Designing a minibinder against a cyanobacterial STAS/SEC14 domain-containing protein

The site on this STAS/SEC14 domain-containing protein from Cyanobacteriota mixes aromatic and aliphatic side chains with a few acidic ones, spread over helices, strands and loops. A binder has to fit this uneven surface while compensating any polar group that it cuts off from water.

Target sequence: MIEYRNNPNNNIVEISVEGKITEADFDHVIAQLKADIEKHGKLRILEEIRSFTGIDPIALWKDVRFGFAHVNDFTHAAVVADAKWMRTFAEAVSSVLSVEVKAFEASQIEAARTWLMNI

The starting binder, with 63 residues in three helices: SLKKVAKLLISMAEEKMKDMGIPQDMVDPIVNYLNDIVDNTDDPKKIRAVAAIAAHLIIPFSQ

The predicted pose of the binder on its target:
């Protein structure tokens, strides 16, 4: 399941992942991402991972292809997940990525929103 | 080098997808696709883009 949230007044979008991602879930999110990219040009994104138990193989392929086609349409990504290693990983790789990545604990979603707002 | 970092991230993404139980006949084409881009370009923007995709795959599959 993927939940999608946007705000007409800025270029920040939010997605929340819970459980398994189906092809239908992914197609719905991609349509909304493409519409917001067209409207704003560049996006800042919050990715909340509440849980992740799997993904339809077709959705996985679509994710990879969408990423390569549109990765330059994202400038910043806040990752919100319950994983202690993720801050260390984000800090280690952020300088080599085309997107500035920052990780937040699951309890820190408001801090992630604030970080994206103050860019 | 930037290519070495990108290929390391692709290898990490491969391991995480396998650990989550993604079938090898789906993992291999993704890994080959990303490696082929890195192997066939000197454009640092493209290499950094692949690195970003690999990192994007690592994060959810590490849950």
């Amino acid at each position: 399941m993927i939940e999608y949230r946007n705000n007409p007044n800025n270029n920040i979008v939010e997605i929340s992942v819970e459980g398994k991602i189906t092809e239908a879930d992914f197609d719905h999110v991609i349509a909304q991402l493409k519409a917001d990219i067209e409207k704003h040009g560049k996006l800042r994104i919050l990715e909340e991972i509440r849980s992740f138990t799997g993904i339809d193989p077709i959705a996985l392929w679509k994710d990879v292809r969408f990423g390569f086609a549109h990765v330059n349409d994202f400038t910043h990504a806040a990752v919100v997940a319950d994983a202690k290693w993720m801050r260390t990983f984000a800090e280690a790789v952020s300088s080599v990525l085309s997107v500035e990545v920052k990780a937040f604990e699951a309890s820190q979603i408001e801090a992630a929103r604030t970080w994206l707002m103050n860019i | 080098s930037l290519k070495k970092v990108a290929k390391l991230l692709i290898s990490m993404a491969e391991e995480k997808m396998k650990d989550m139980g993604i079938p090898q006949d789906m993992v291999d084409p993704i890994v080959n696709y990303l490696n082929d881009i890195v192997d066939n370009t000197d454009d640092p923007k493209k290499i950094r883009a692949v690195a970003a995709i690999a990192a994007h795959l690592i994060i959810p599959f590490s849950q």

All structures here are computed, and each mutation's effect is inferred from the predicted interface rather than measured. Each design is made from the best design so far and compared with it.

1. I53V shortens an isoleucine in binder helix 3 that rests on the target's Gly67 and Phe68. Per the model, the mutation probably enhances recognition of the target. Valine keeps both contacts and adds the target's Val64, perhaps because a smaller side chain lets the helices settle closer. The binder's Ala49 also reaches Phe68. I53V is carried forward.

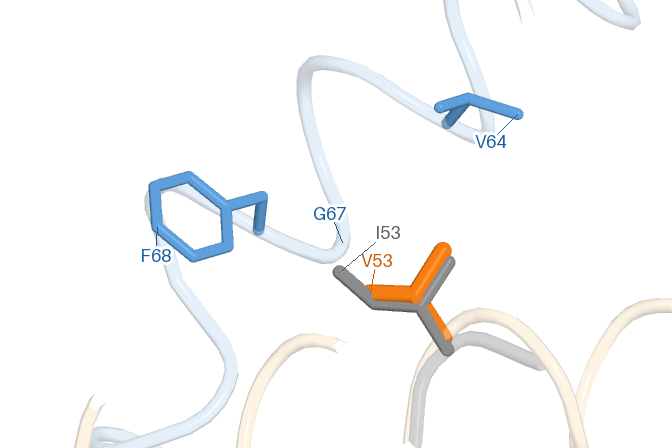
I53V beside target Val64, Gly67 and Phe68, with the old side chain gray, the new one orange and target residues blue. Throughout, dashed lines are the polar contacts of just the one model drawn; only those that persist from model to model count as bonds in the text.

2. F61L replaces a helix 3 ring that touches the target's Phe52 and Leu60. This mutation is expected to leave affinity intact. Leucine retains only the Phe52 contact, which suggests that a smaller nonpolar group suffices here. With no gain, the binder keeps Phe61.

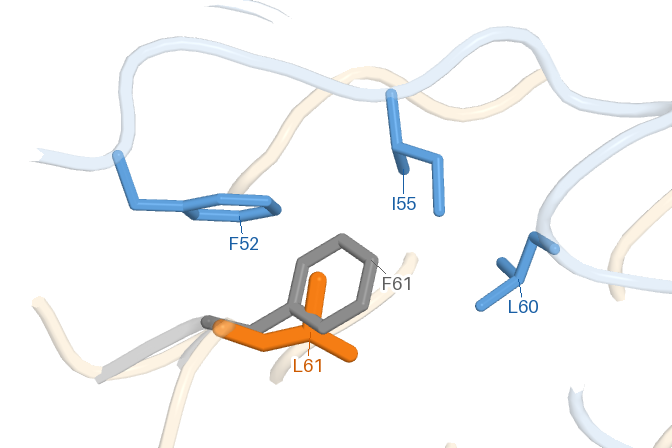
F61L with target Phe52, Ile55 and Leu60.

3. I59K puts a charge in helix 3, where isoleucine lies against the target's Val79, Met86 and Phe89. It greatly weakens predicted binding. Lysine forms a salt bridge with the target's Glu47, but loses Met86, and the binder shifts. The ion pair probably cannot repay the cost of moving a charge from water into nonpolar surroundings.

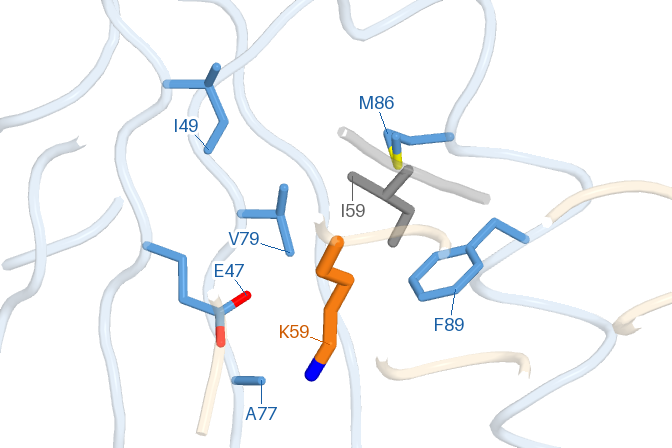
I59K with target Glu47, Val79, Met86 and Phe89.

4. S62I changes the serine at the end of helix 3, next to the target's Trp85. Per the model, it probably impairs recognition severely. Isoleucine adds the target's Ala81, Ala83 and Met86, while the binder's Tyr33, Arg48 and Gln63 lose contacts. Accommodating a branched, nonpolar group here may disturb the fit elsewhere.

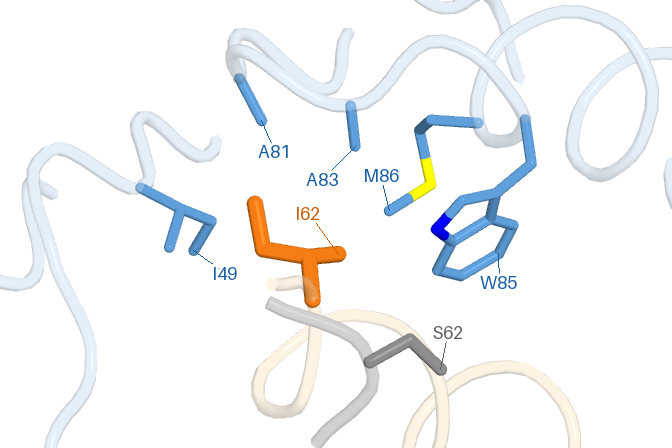
S62I with target Ala81, Ala83, Trp85 and Met86.

5. Q63F replaces the binder's terminal glutamine, which touches the target's Ile49. The mutation is expected to lower affinity. The ring instead meets the target's Ala77, Phe89, Val99 and Val101, and the binder moves, loosening helix 2 from the target's Trp61 and Val64. The new packing seems to cost more than it returns.

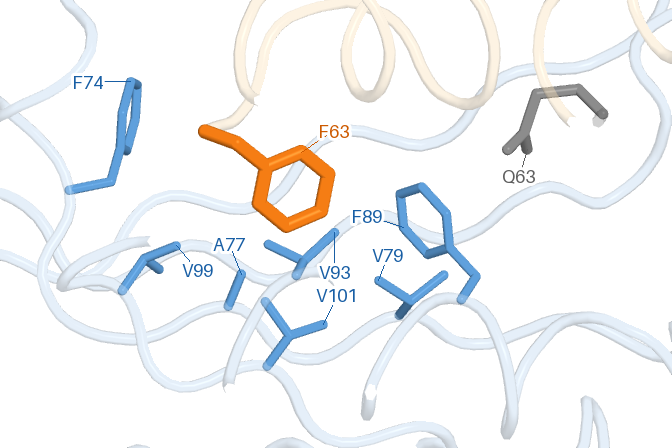
Q63F, with the old binder laid onto the new pose, near target Ala77, Phe89, Val99 and Val101.

6. M20F exchanges a helix 1 methionine that leans on the target's Phe52. It improves predicted binding. Phenylalanine extends along the target loop from Phe52 to Thr53 and Gly54, and the binder's Leu9 picks up the target's Val93. A flat, rigid ring plausibly covers this loop better than a flexible chain. M20F joins I53V in the best design so far.

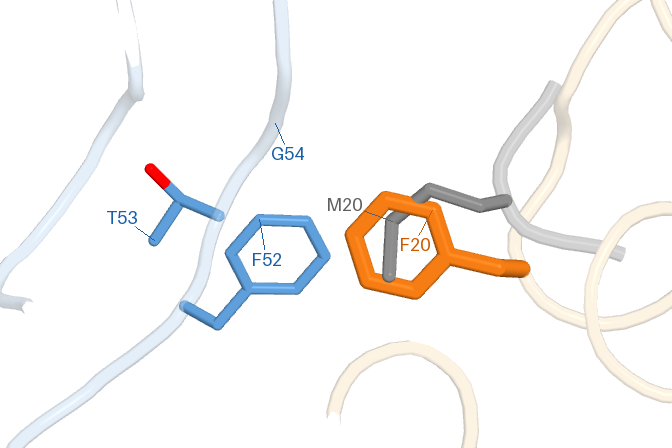
M20F with target Phe52, Thr53 and Gly54.

7. A55Y enlarges a helix 3 alanine that contacts the target's Phe89. Per the model, it probably leaves recognition intact. Tyrosine also reaches the target's Ala90, Val93, Leu97 and Val101, so the contacts alone do not explain the lack of gain. The binder keeps Ala55.

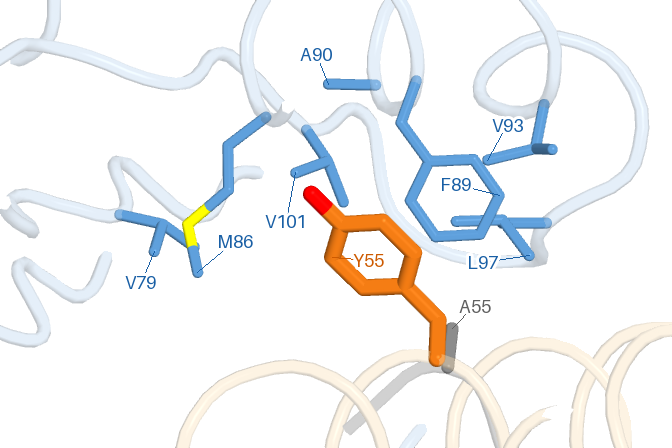
A55Y with target Phe89, Ala90, Val93, Leu97 and Val101.

8. K45N replaces a helix 3 lysine lying against the target's Asn72. Affinity is expected to stay about the same. Asparagine makes no lasting contact with the target, and the binder's Arg48 loses its hydrogen bond to the target's Val96 backbone. Neither interaction appears essential, and the mutation is set aside.

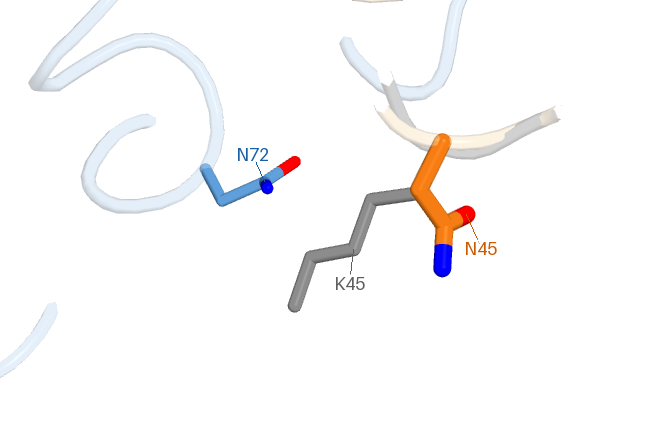
K45N with target Asn72.

9. F20I swaps the helix 1 ring covering the target's Phe52, Thr53 and Gly54 for a branched chain. It sharply weakens modelled binding. Isoleucine touches only Phe52, and the binder's Pro60 loses its own contact with that residue. Being hydrophobic is apparently not enough at this loop, where reach and shape also seem to matter.

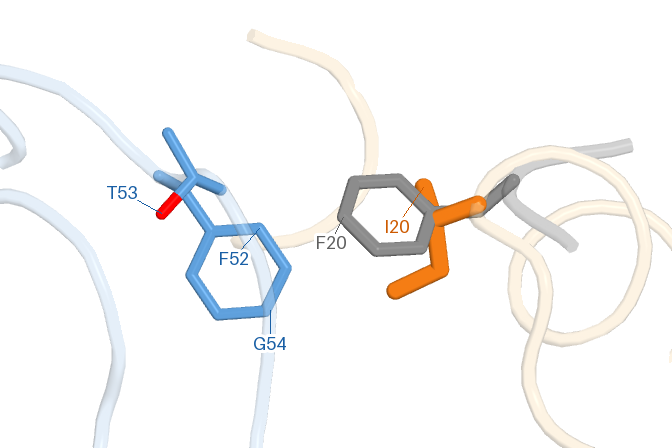
F20I with target Phe52, Thr53 and Gly54.

10. M26Y alters a helix 2 methionine that sits on the target's Pro57. Per the model, recognition is probably unchanged. Tyrosine meets the same proline and finds no other partner, so either side chain seems able to cover it. The binder keeps Met26.

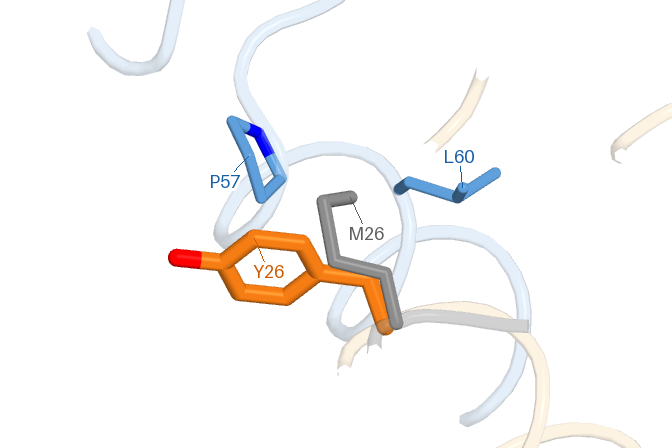
M26Y with target Pro57 and Leu60.

11. A49L lengthens a helix 3 alanine facing the target's Phe68. This mutation is expected to lower affinity substantially. Leucine keeps Phe68 and adds the target's Val71, so no lost contact accounts for the result. One possibility is that the helices approach too closely here to take much more than a methyl group.

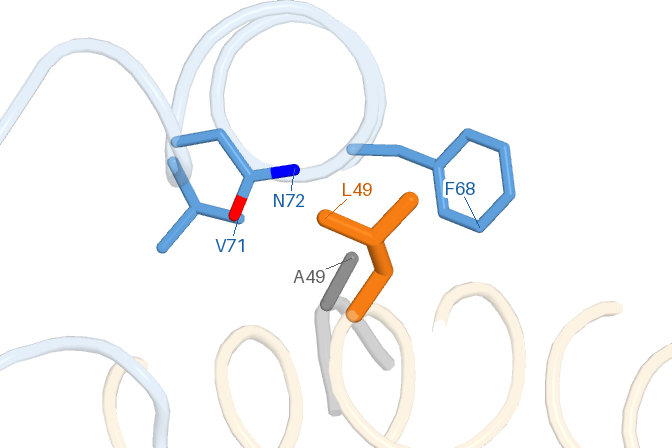
A49L with target Phe68, Val71 and Asn72.

12. A51W places tryptophan in helix 3, where alanine only grazes the target's Leu97. It weakens computed binding. The indole lies on the target's Val96 and Leu97, but the binder's Val5, Leu9 and Pro29 lose contacts. Its bulk may prop the other helices away from the target.

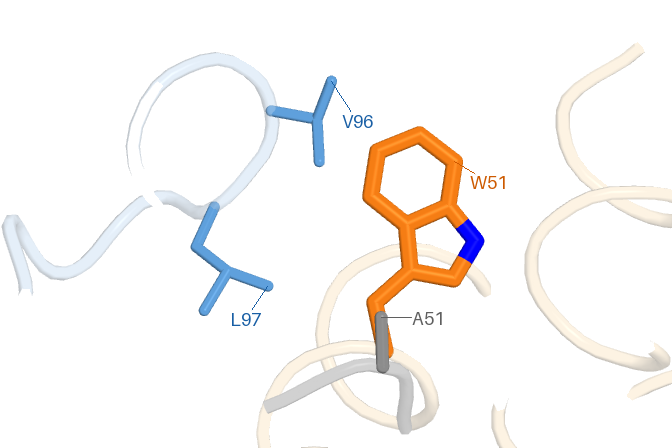
A51W with target Val96 and Leu97.

13. V53S puts a hydroxyl in helix 3, where valine meets the target's Val64, Gly67 and Phe68. Per the model, it probably impairs recognition. Serine stays on Gly67 and hydrogen-bonds to the Val64 backbone, but gives up Phe68. The bond is likely a poor trade for nonpolar packing, since serine can make similar bonds to water.

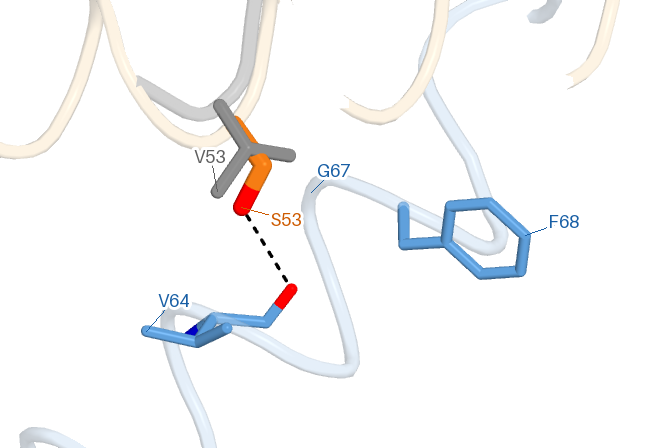
V53S with target Val64, Gly67 and Phe68.

14. L57H replaces a helix 3 leucine in contact with the target's Val64. The mutation is expected to reduce affinity. Histidine keeps that contact and hydrogen-bonds to the target's Asp63, while the binder's His56 switches its bond from Asp63 to the target's Glu47. The histidines may compete, and a polar ring may suit Val64 less well.

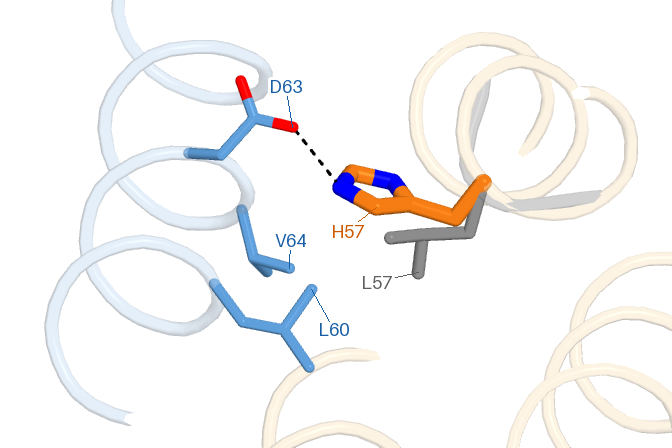
L57H with target Leu60, Asp63 and Val64.

15. I30W enlarges a helix 2 isoleucine nestled against the target's Leu60, Trp61 and Val64. It has no appreciable effect on predicted binding. Tryptophan touches the same residues, while nearby contacts are both gained and lost. There seems to be room for bulk but no reward for it, and the binder keeps Ile30.

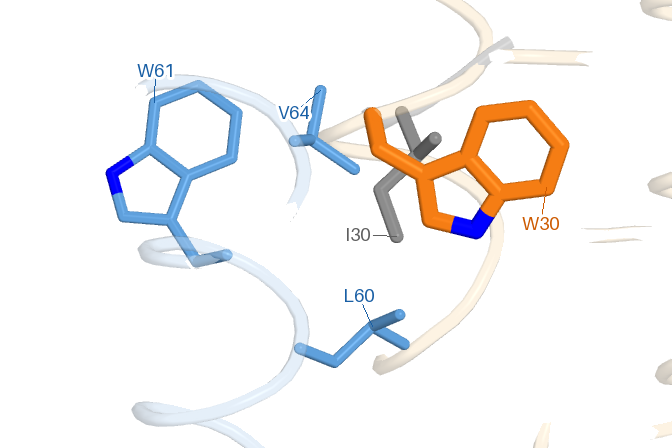
I30W with target Leu60, Trp61 and Val64.

16. M12Y changes a helix 1 methionine that just brushes the target's Phe89. Per the model, it probably leaves recognition as it was. Tyrosine finds no consistent partner, suggesting that this position lies outside the working interface. The mutation is not kept.

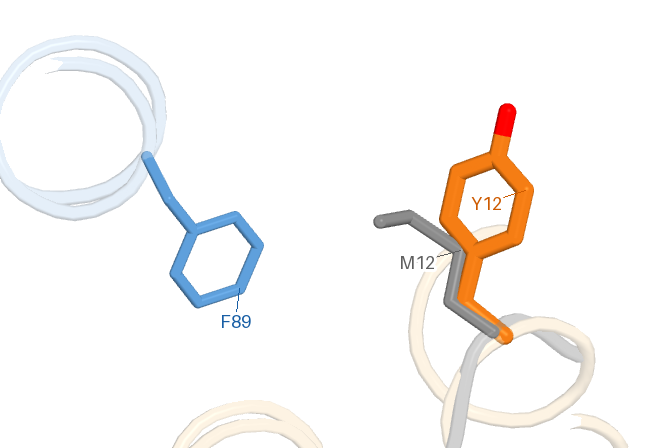
M12Y with target Phe89.

17. V53L adds a carbon to the helix 3 valine that faces the target's Val64, Gly67 and Phe68. Affinity is expected to fall. Leucine touches the same residues, but the binder's Ala49 parts from Phe68. That contact was also absent with isoleucine, so both larger side chains may hold the helices apart.

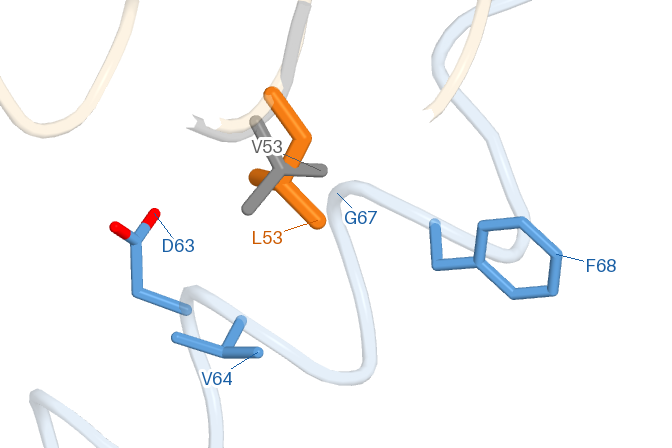
V53L with target Asp63, Val64, Gly67 and Phe68.

18. S62F puts a ring at the end of helix 3, where serine touches the target's Trp85. It weakens modelled binding. Phenylalanine adds the target's Met86 and Phe89, while the binder's Val5, Ile58 and Phe61 lose contacts. As with isoleucine, a larger nonpolar group here seems to gain local packing at the expense of the wider fit.

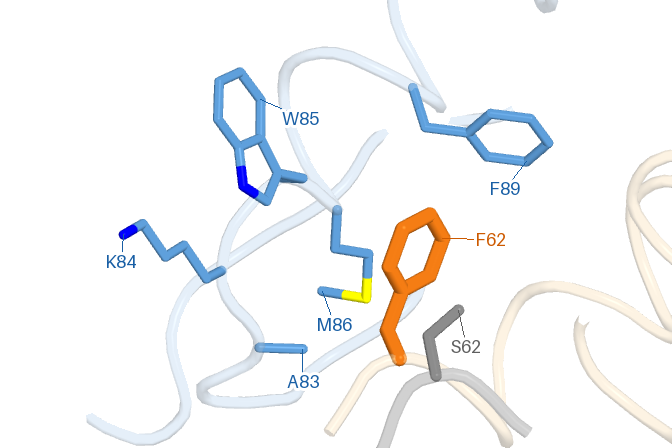
S62F with target Trp85, Met86 and Phe89.

19. P60L replaces a helix 3 proline that rests on the target's Phe52. Per the model, it probably enhances recognition. Leucine has the same partner, so the contacts do not explain the gain. It may steady the helix by supplying the backbone NH that proline lacks. P60L is carried forward.

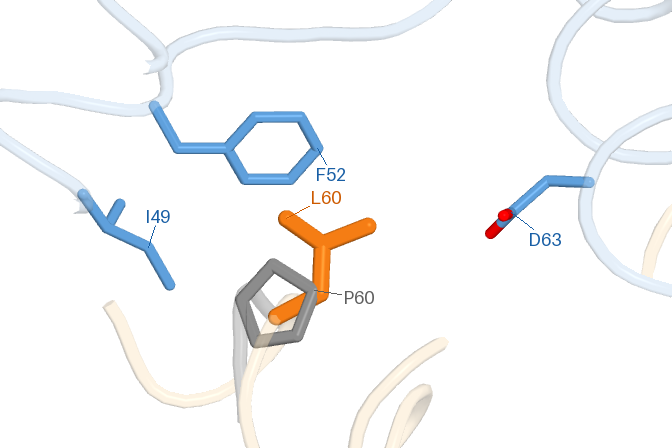
P60L with target Ile49, Phe52 and Asp63.

The best design overall combines M20F, V53 from I53V, and P60L. It is predicted to bind far better than the start, and its interface is modelled with confidence.

Final sequence: SLKKVAKLLISMAEEKMKDFGIPQDMVDPIVNYLNDIVDNTDDPKKIRAVAAVAAHLIILFSQ

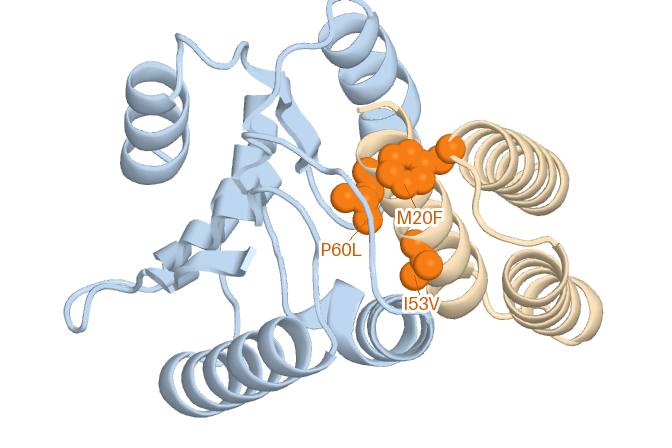
The final complex, with the target pale blue, the binder pale orange and side chains that differ from the start as orange spheres.

The predictions favor a largely nonpolar interface centered on binder helix 3. Facing the target helix that bears Val64 and Phe68, they favor compact side chains: alanine at binder position 49, and valine at 53, where serine, leucine and isoleucine all fare worse. Binder positions 57 and 59 suit aliphatic residues, against the target's Val64 and its Val79, Met86 and Phe89 patch respectively. The binder's His56 supplies a hydrogen bond to the target's Asp63, though no mutation tests it directly.

At the target's Phe52 loop, the predictions favor phenylalanine at binder position 20 and leucine over proline at 60. Binder positions 26, 30, 55 and 61 also touch the target but tolerate the aromatic or aliphatic alternatives tried, while 12 and 45 seem to matter little.

The changes to avoid, by these predictions, are a charge at binder position 59, a polar ring at 57, and large nonpolar groups at 49, 51, 62 and 63. An added contact or salt bridge is no guarantee of gain, and this target appears to favor side chains that fit their own patch without unsettling the rest of the interface.